Mutations in a minibinder against a MIP18 family-like protein

The target was a MIP18 family-like domain-containing protein from Bacteria candidate phyla, possibly a single domain of it.

Target sequence: MRTEEEVIEILQMIIDPEVAMDIWTLGLVRKINIIDEKNICFVITYTSQMCPAGPAIQEAIRNEMLNIGFEHATIEVTFDPPWTMPEALKTMMGL

Starting binder: HKKKKKDKDKDKKREKDKRLAKRLKKLLEHNIKRLIKNIKELKRIERKMKRGGGSKELREEYESVKERIETHIEIIIYLFIAYIKVKKRLAKQ

This is the structural model for those sequences.
């Protein structure tokens, strides 16, 4: 069964083309729920409500989950709370 | 010897900061380029609205591009502050 850490490593390879940063470092992934060996769920957000990269980001997440053995990857998008620059990103940049 | 190890650790931190500064500069350039593109798009939409009045779809496009502009400004501000802090850290060494 895949671990959350293995999933996070994959998410760190998926780039938001509007910002040119990976979706994990940007704080776009709010929840990872590994239900079982075949099923995974995500709660994600975007840097803006009308993100043109949104469909591409979702497709990349689904494809990568299939590549590592999941059969179903569901994605919920939320803007509550709205996206803000994450503290982890500020720390990485020395803020 | 502690003095030698401390010098190696300082060199690693300086090299990390140099790489971080280069990454921040590239990210700034990218996001500024995207901002400029969106500002040009907003002006194009404004001209269309003035000539023929705004359809609902055109007004929605305007608000979408405006939201993306606001987002890029926020990201650029944070990246610039981070860049300046890293440059100041490097200058103190």
């Amino acid at each position: 069964m895949r671990t959350e850490e293995e999933v996070i490593e994959i998410l760190q390879m998926i780039i938001d083309p509007e910002v040119a940063m990976d979706i994990w470092t940007l704080g776009l992934v709010r929840k990872i729920n590994i239900i079982d060996e075949k099923n995974i769920c995500f709660v994600i957000t975007y840097t803006s409500q009308m993100c043109p990269a949104g469909p591409a980001i979702q497709e990349a997440i689904r494809n990568e989950m299939l590549n590592i053995g999941f059969e179903h990857a569901t994605i919920e998008v939320t803007f509550d709370p709205p996206w803000t620059m994450p503290e982890a990103l500020k720390t990485m940049m020395g803020l | 010897h502690k003095k030698k190890k401390k010098d190696k650790d300082k060199d690693k931190k300086r090299e990390k900061d140099k790489r971080l500064a280069k990454r921040l500069k590239k990210l700034l350039e990218h996001n500024i380029k995207r901002l400029i593109k969106n500002i040009k798009e907003l002006k194009r939409i404004e001209r269309k609205m003035k000539r023929g009045g705004g359809s609902k779809e055109l007004r929605e496009e305007y608000e979408s591009v405006k939201e993306r502009i606001e987002t890029h400004i926020e990201i650029i501000i944070y990246l610039f502050i981070a860049y300046i802090k890293v440059k100041k850290r490097l200058a103190k060494q």

All structures and binding outcomes here were predicted by computation, and none was measured in an assay.

The first candidate carried Tyr78→Ile in the binder's second helix, where tyrosine lay against target Met85 and Lys90. Predicted affinity was about the same, and the starting design remained the parent. Isoleucine kept only the Met85 contact, suggesting that reaching Lys90 added little.

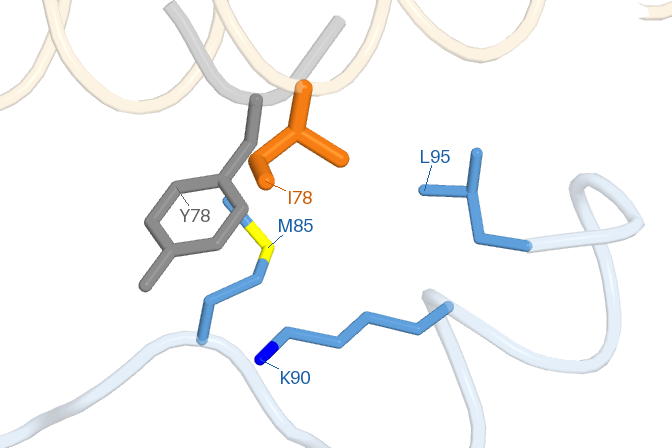
Tyr78→Ile beside target Met85, Lys90 and Leu95, with the old side chain gray, the new one orange and target residues blue. Dashes in these pictures mark polar contacts in a single prediction; the description keeps to bonds found in a majority of the models.

Leu79→Phe changed the neighboring binder residue, which touched target Met93. Computed binding went up, and this candidate became the parent. Phenylalanine met target Val19, Met21 and Leu89 instead, so its larger ring probably filled the space among these hydrophobic side chains better.

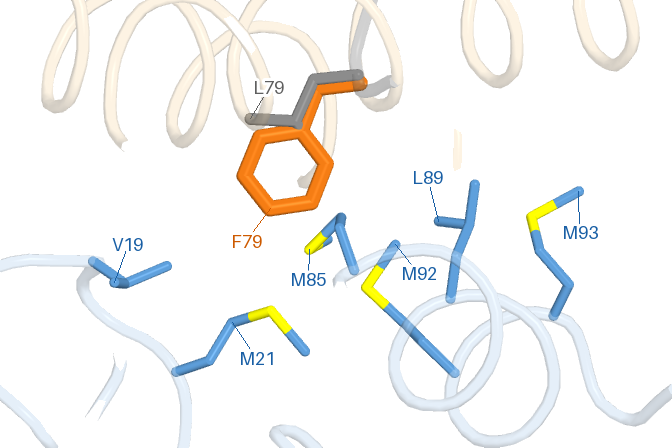
Leu79→Phe among target Val19, Met21, Leu89 and Met93.

Asn31→Phe, in the binder's first helix, replaced a hydrogen bond partner of the target's Val19 backbone. Predicted affinity was far lower, and the mutation was dropped. The binder could no longer be placed reliably. A phenyl ring cannot replace that bond and may also have crowded the target loop.

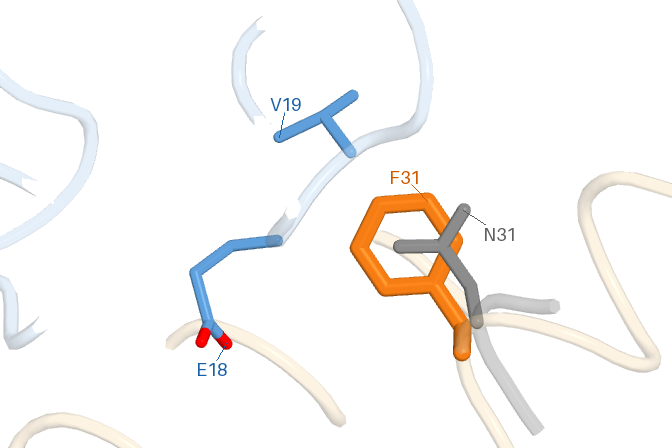
Asn31→Phe near target Glu18 and Val19.

Next came Leu27→Gly + Ser64→Met + Glu67→Ser + Arg68→Tyr. Binder Leu27 rested on target Ala20 and Met21, while the other three lined the target loop from Ser48 to Pro52. The set was predicted to diminish binding sharply and was discarded. Gly27 only grazed the target, the other new residues made no lasting contact, and binder Arg34 lost its salt bridge to target Glu18. Weakening two patches together probably outweighed the few contacts gained elsewhere.

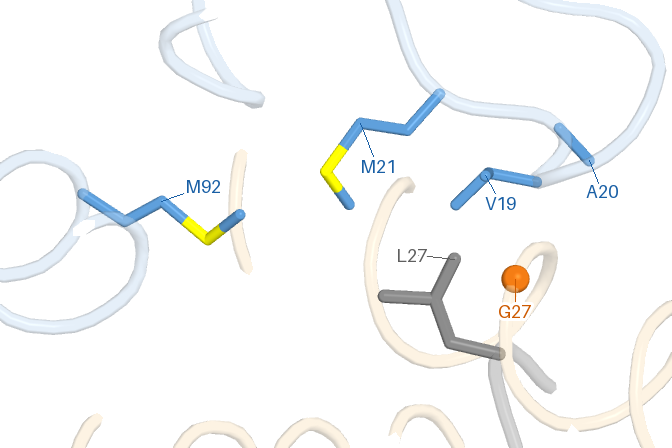
Leu27→Gly near target Val19, Ala20 and Met21.

Leu27→Tyr + His30→Leu + Arg34→Ile + Glu67→Tyr mostly concerned the first helix. Binder His30 hydrogen-bonded to the backbone of target Pro17 and Glu18, Arg34 paired with Glu18, Leu27 covered Ala20 and Met21, and Glu67 met Ser48 and Gln49. Computed binding went down steeply, and the parent stayed. No dependable complex emerged, plausibly because leucine and isoleucine could not supply the polar bonds, though no mutation was isolated.

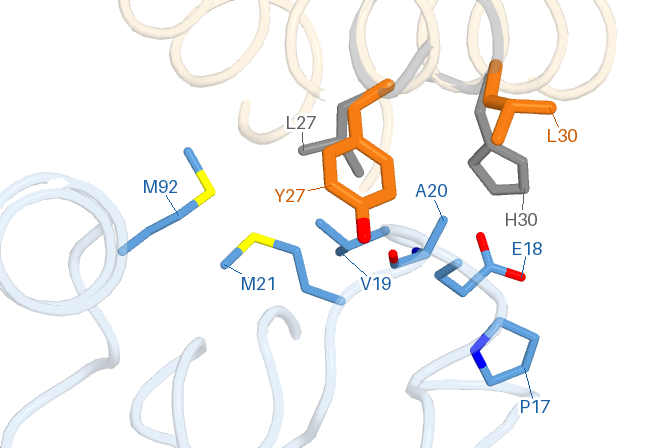
Leu27→Tyr and His30→Leu, overlaid on the parent's pose, along target Pro17 to Met21.

Another candidate combined Lys2→Asn + Ser64→Leu + Thr71→Val + Tyr78→Val. Binder Lys2 had no regular target contact, Ser64 touched target Met50, Thr71 hydrogen-bonded to the Thr47 backbone, and Tyr78 lay on Met85. Predicted affinity was higher, and all four were carried forward. Leu64 reached target Gln49 as well as Met50, and Val71 gave up the hydrogen bond but touched both Thr47 and Trp83. Val78 kept Met85, while Asn2 stayed out of the interface. Added hydrophobic packing may explain the gain, but no single mutation could be credited.

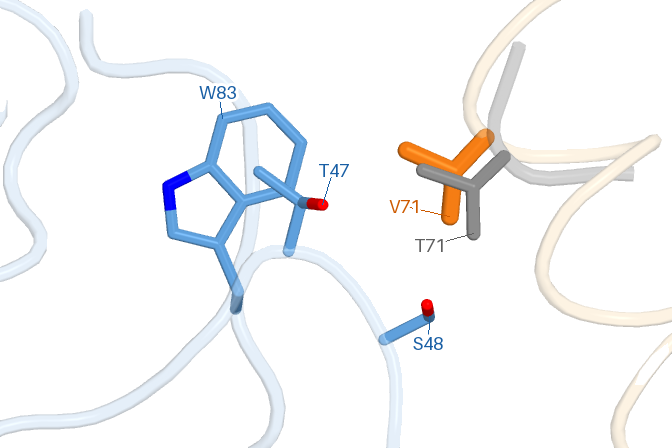
Thr71→Val beside target Thr47, Ser48 and Trp83.

Leu27→Asn + Arg68→Gln + His72→Tyr + Ala82→Asp spanned both helices. Binder Leu27 touched target Ala20, Arg68 and His72 bonded to the backbones of Met50 and Glu18 respectively, and Ala82 sat against Met93 and Leu95. Computed binding went down heavily, so none was kept. The binder's position became uncertain. Burying an aspartate between hydrophobic residues was one plausible cost among several.

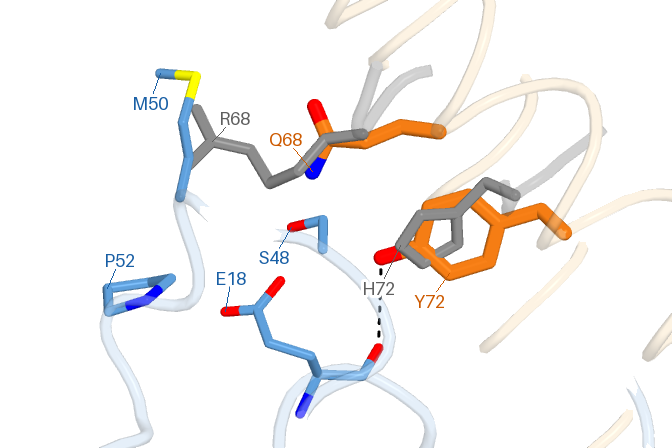
Arg68→Gln and His72→Tyr near target Glu18, Ser48, Met50 and Pro52.

Ile75→Val shortened a binder side chain nestled among target Val19, Trp83 and Met85. Predicted affinity hardly moved, and the parent kept isoleucine. Valine retained only Met85, and binder Val71 lost Trp83. The thinner contacts did not explain the unchanged result, although the site evidently tolerated a smaller hydrophobic residue.

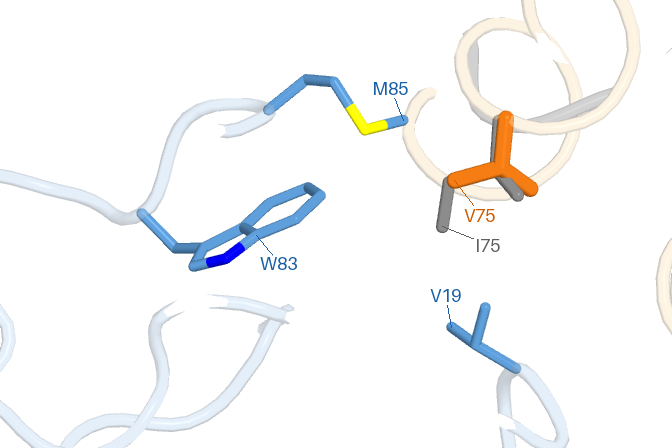
Ile75→Val among target Val19, Trp83 and Met85.

In Asn31→Ala + Arg34→His + Arg68→Leu + Phe79→Met, the original binder residues engaged, in order, the target's Val19 backbone, Glu18, Met50 with Pro52, and Met21. The combination was predicted to diminish binding greatly and was set aside. It gave no trustworthy binding arrangement. Removing two hydrogen-bonding side chains and the salt-bridging arginine together probably left too little to orient the helices.

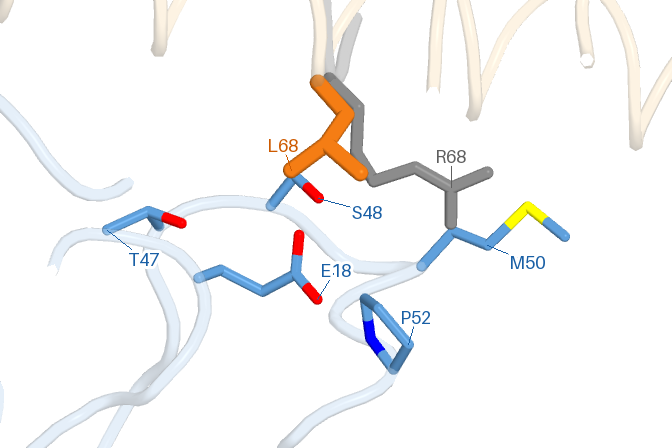
Arg68→Leu near target Glu18, Thr47, Ser48, Met50 and Pro52.

Arg34→Lys + Glu74→Asp + Ile75→Asp + Val78→Thr followed. Binder Arg34 paired with target Glu18, Glu74 brushed Met85, Ile75 contacted Val19, Trp83 and Met85, and Val78 also touched Met85. Predicted affinity was much lower, leaving the parent in place. The complex could not be modelled with confidence. A charge at position 75, where valine had been tolerated, was a likely culprit, though it was never tested alone.

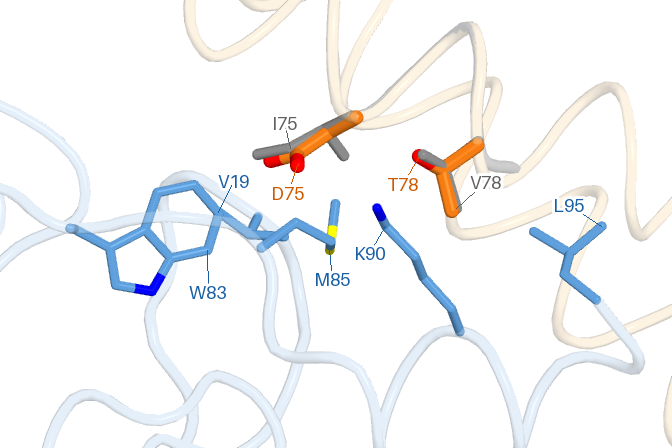
Ile75→Asp and Val78→Thr, overlaid on the parent's pose, near target Val19, Trp83 and Met85.

Leu27→His altered only the binder leucine resting on target Ala20. Computed binding went down by a wide margin, and leucine was retained. Histidine merely skimmed target Val19, Ala20 and Met21, and binder His72 lost its hydrogen bond to the Glu18 backbone. Leucine's nonpolar, branched shape probably helped seat the helix on this loop.

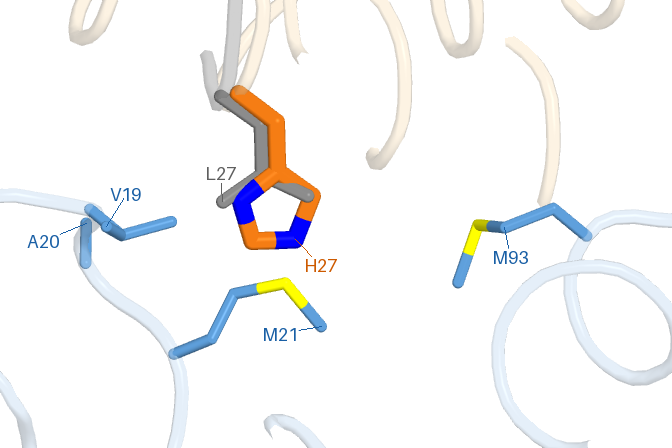
Leu27→His beside target Val19, Ala20, Met21 and Met93.

Asn38→His involved a first-helix residue of the binder that scarcely reached target Glu18. It was predicted to boost binding and gave the new parent. His38 hydrogen-bonded to Glu18 and leaned on target Met50, while binder His72 switched its bond from the Glu18 backbone to the side chain. Histidine apparently suited a spot offering both a carboxylate and a hydrophobic surface, even though binder Glu67 lost its bond to the target's Gln49 backbone.

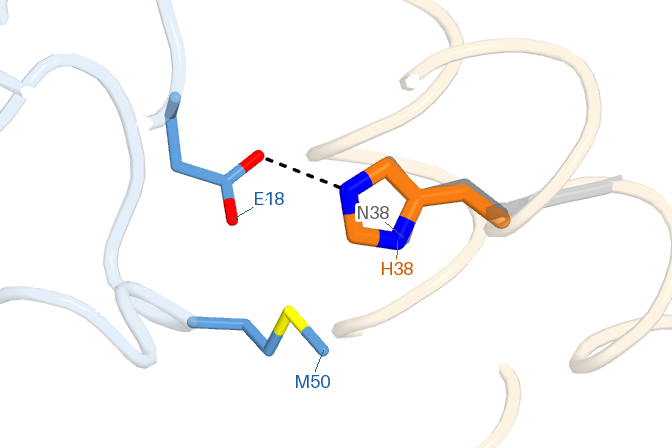
Asn38→His near target Glu18 and Met50.

With Arg23→Ile + Glu67→Met + Phe79→Tyr + Lys85→Arg, the binder residues replaced had grazed target Met21 and Met93 (Arg23) or lain against Ser48 (Glu67), Met21 (Phe79) and Leu95 (Lys85). Predicted affinity was far lower, and the set was abandoned. Ile23 and Met67 made little or no contact, Tyr79 touched target Met21 and Met93, and Arg85 bonded to the Gly94 backbone. Binder Leu27 lost Met21 and Ala82 lost Leu95. The tyrosine hydroxyl may have disturbed a hydrophobic site, but the cause remained unresolved.

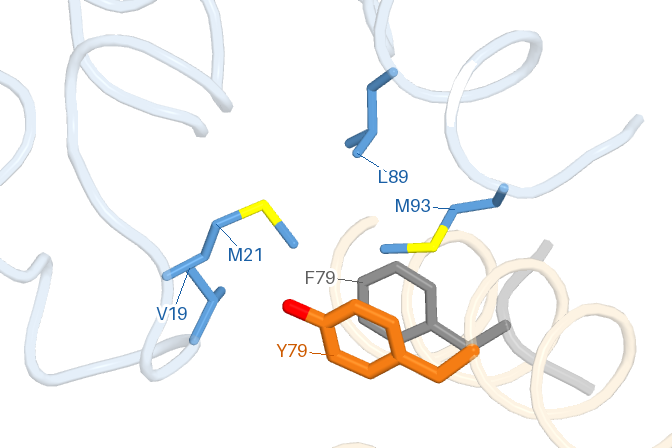
Phe79→Tyr among target Val19, Met21, Leu89 and Met93.

Ile81→Gln changed a binder residue in faint contact with target Leu95. Computed binding held roughly level, and the mutation was not adopted. Glutamine made the same marginal contact, so this position was probably too peripheral for polarity to matter.

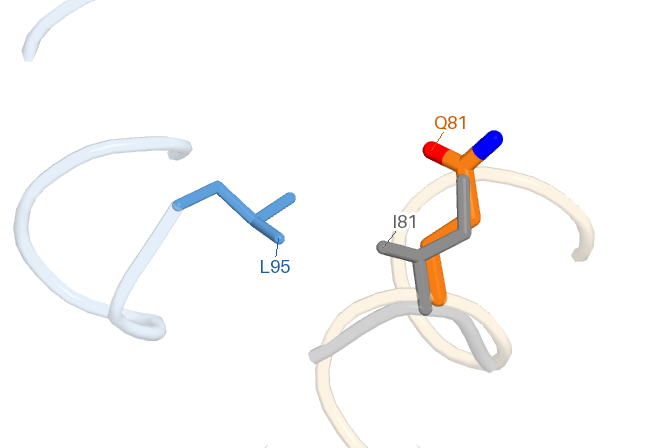
Ile81→Gln near target Leu95.

Glu29→Ala removed a first-helix charge that had no persistent target partner. Predicted affinity was essentially unchanged, as was the parent. Alanine also stayed clear of the target, consistent with a position facing away from the interface.

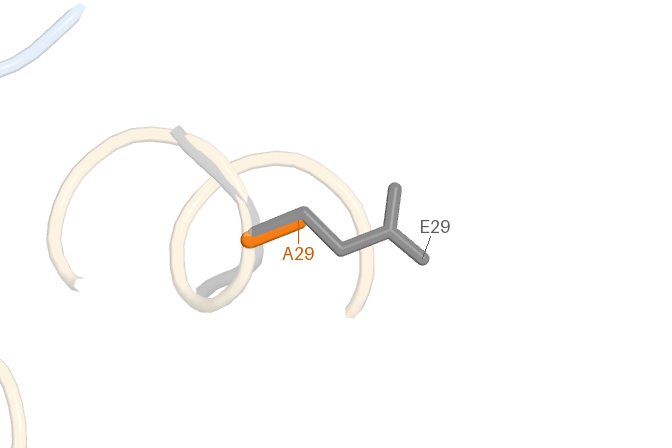
Glu29→Ala, with no target residue near enough to be drawn.

Leu27→Met + His30→Tyr + Arg34→Gly + Ala82→Leu replaced three binder residues along the target's Pro17 to Met21 loop and the alanine against Met93 and Leu95. Computed binding went down drastically, and the candidate was rejected. Met27 made only light contact, Tyr30 kept just the Pro17 hydrogen bond, and Leu82 met target Met92 and Met93. Gly34 offered no salt bridge, and binder His38 and His72 both lost their bonds to target Glu18. Binder Arg68 paired with Glu18 instead, apparently without making up for the broken network.

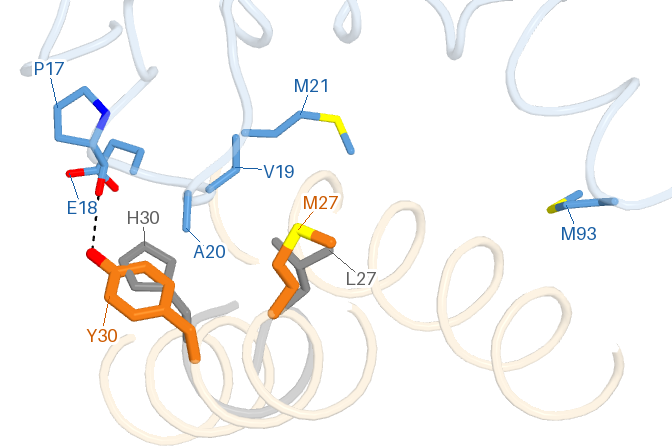
His30→Tyr and Leu27→Met near target Pro17 to Met21 and Met93.

Lys22→Ala + His38→Asn + Glu63→Ala + Arg68→Ala included two binder residues without steady contacts, Lys22 and Glu63. His38 bonded to target Glu18, Arg68 bonded to Thr47 and Ser48, and both touched Met50. Predicted affinity was lower, so the parent stood. Asn38 and Ala68 hardly reached the target, and the other alanines stayed away. Undoing the favorable histidine probably contributed, leaving the share of Arg68 uncertain.

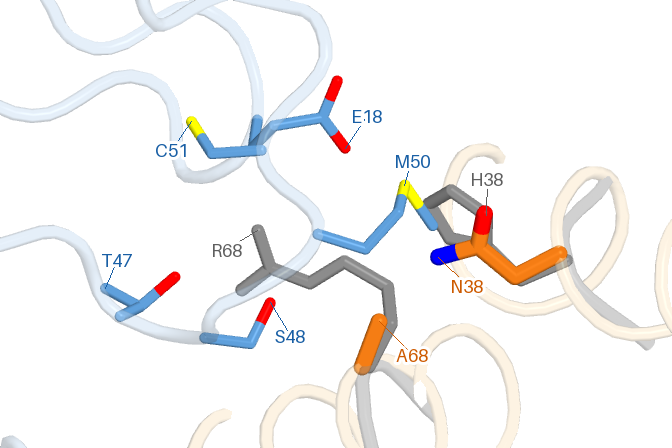
Arg68→Ala and His38→Asn near target Glu18, Thr47, Ser48 and Met50.

The best design overall carried Lys2→Asn + Asn38→His + Ser64→Leu + Thr71→Val + Tyr78→Val + Leu79→Phe. Its predicted affinity was far higher than that of the starting binder, and its interface was modelled with confidence.

Final binder: HNKKKKDKDKDKKREKDKRLAKRLKKLLEHNIKRLIKHIKELKRIERKMKRGGGSKELREEYELVKERIEVHIEIIIVFFIAYIKVKKRLAKQ

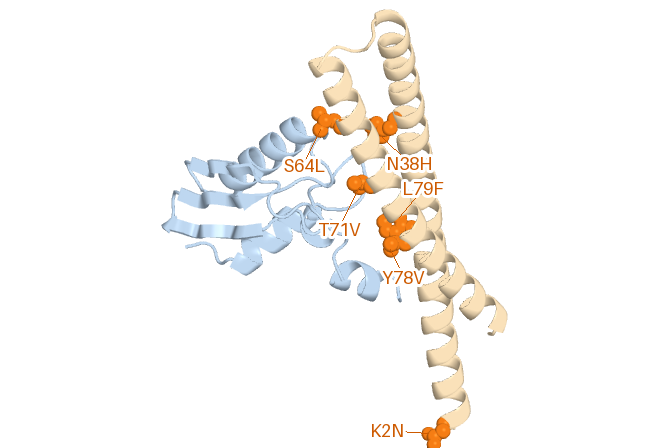
The final complex, with the target pale blue, the binder pale orange and side chains differing from the start as orange spheres.

The predictions favored polar partners around the target's Pro17 to Val19 stretch: binder His30 and Asn31 for its backbone, and Arg34, His38 and His72 for Glu18. Along the target's Thr47 to Met50 loop, the best design used Arg68 for hydrogen bonds and Leu64 and Val71 for packing. The target's methionine-rich surface favored hydrophobic residues: leucine at binder position 27, phenylalanine at 79, isoleucine or valine at 75, and alanine at 82, with no need for an aromatic ring at 78. Positions 29 and 81 tolerated the changes tried.

The clearest things to avoid were phenylalanine at 31 and histidine at 27, each predicted to diminish binding greatly by itself. The predictions also disfavored replacing Arg34 or Arg68 and placing aspartate at 75 or 82, although that evidence came only from combined mutations.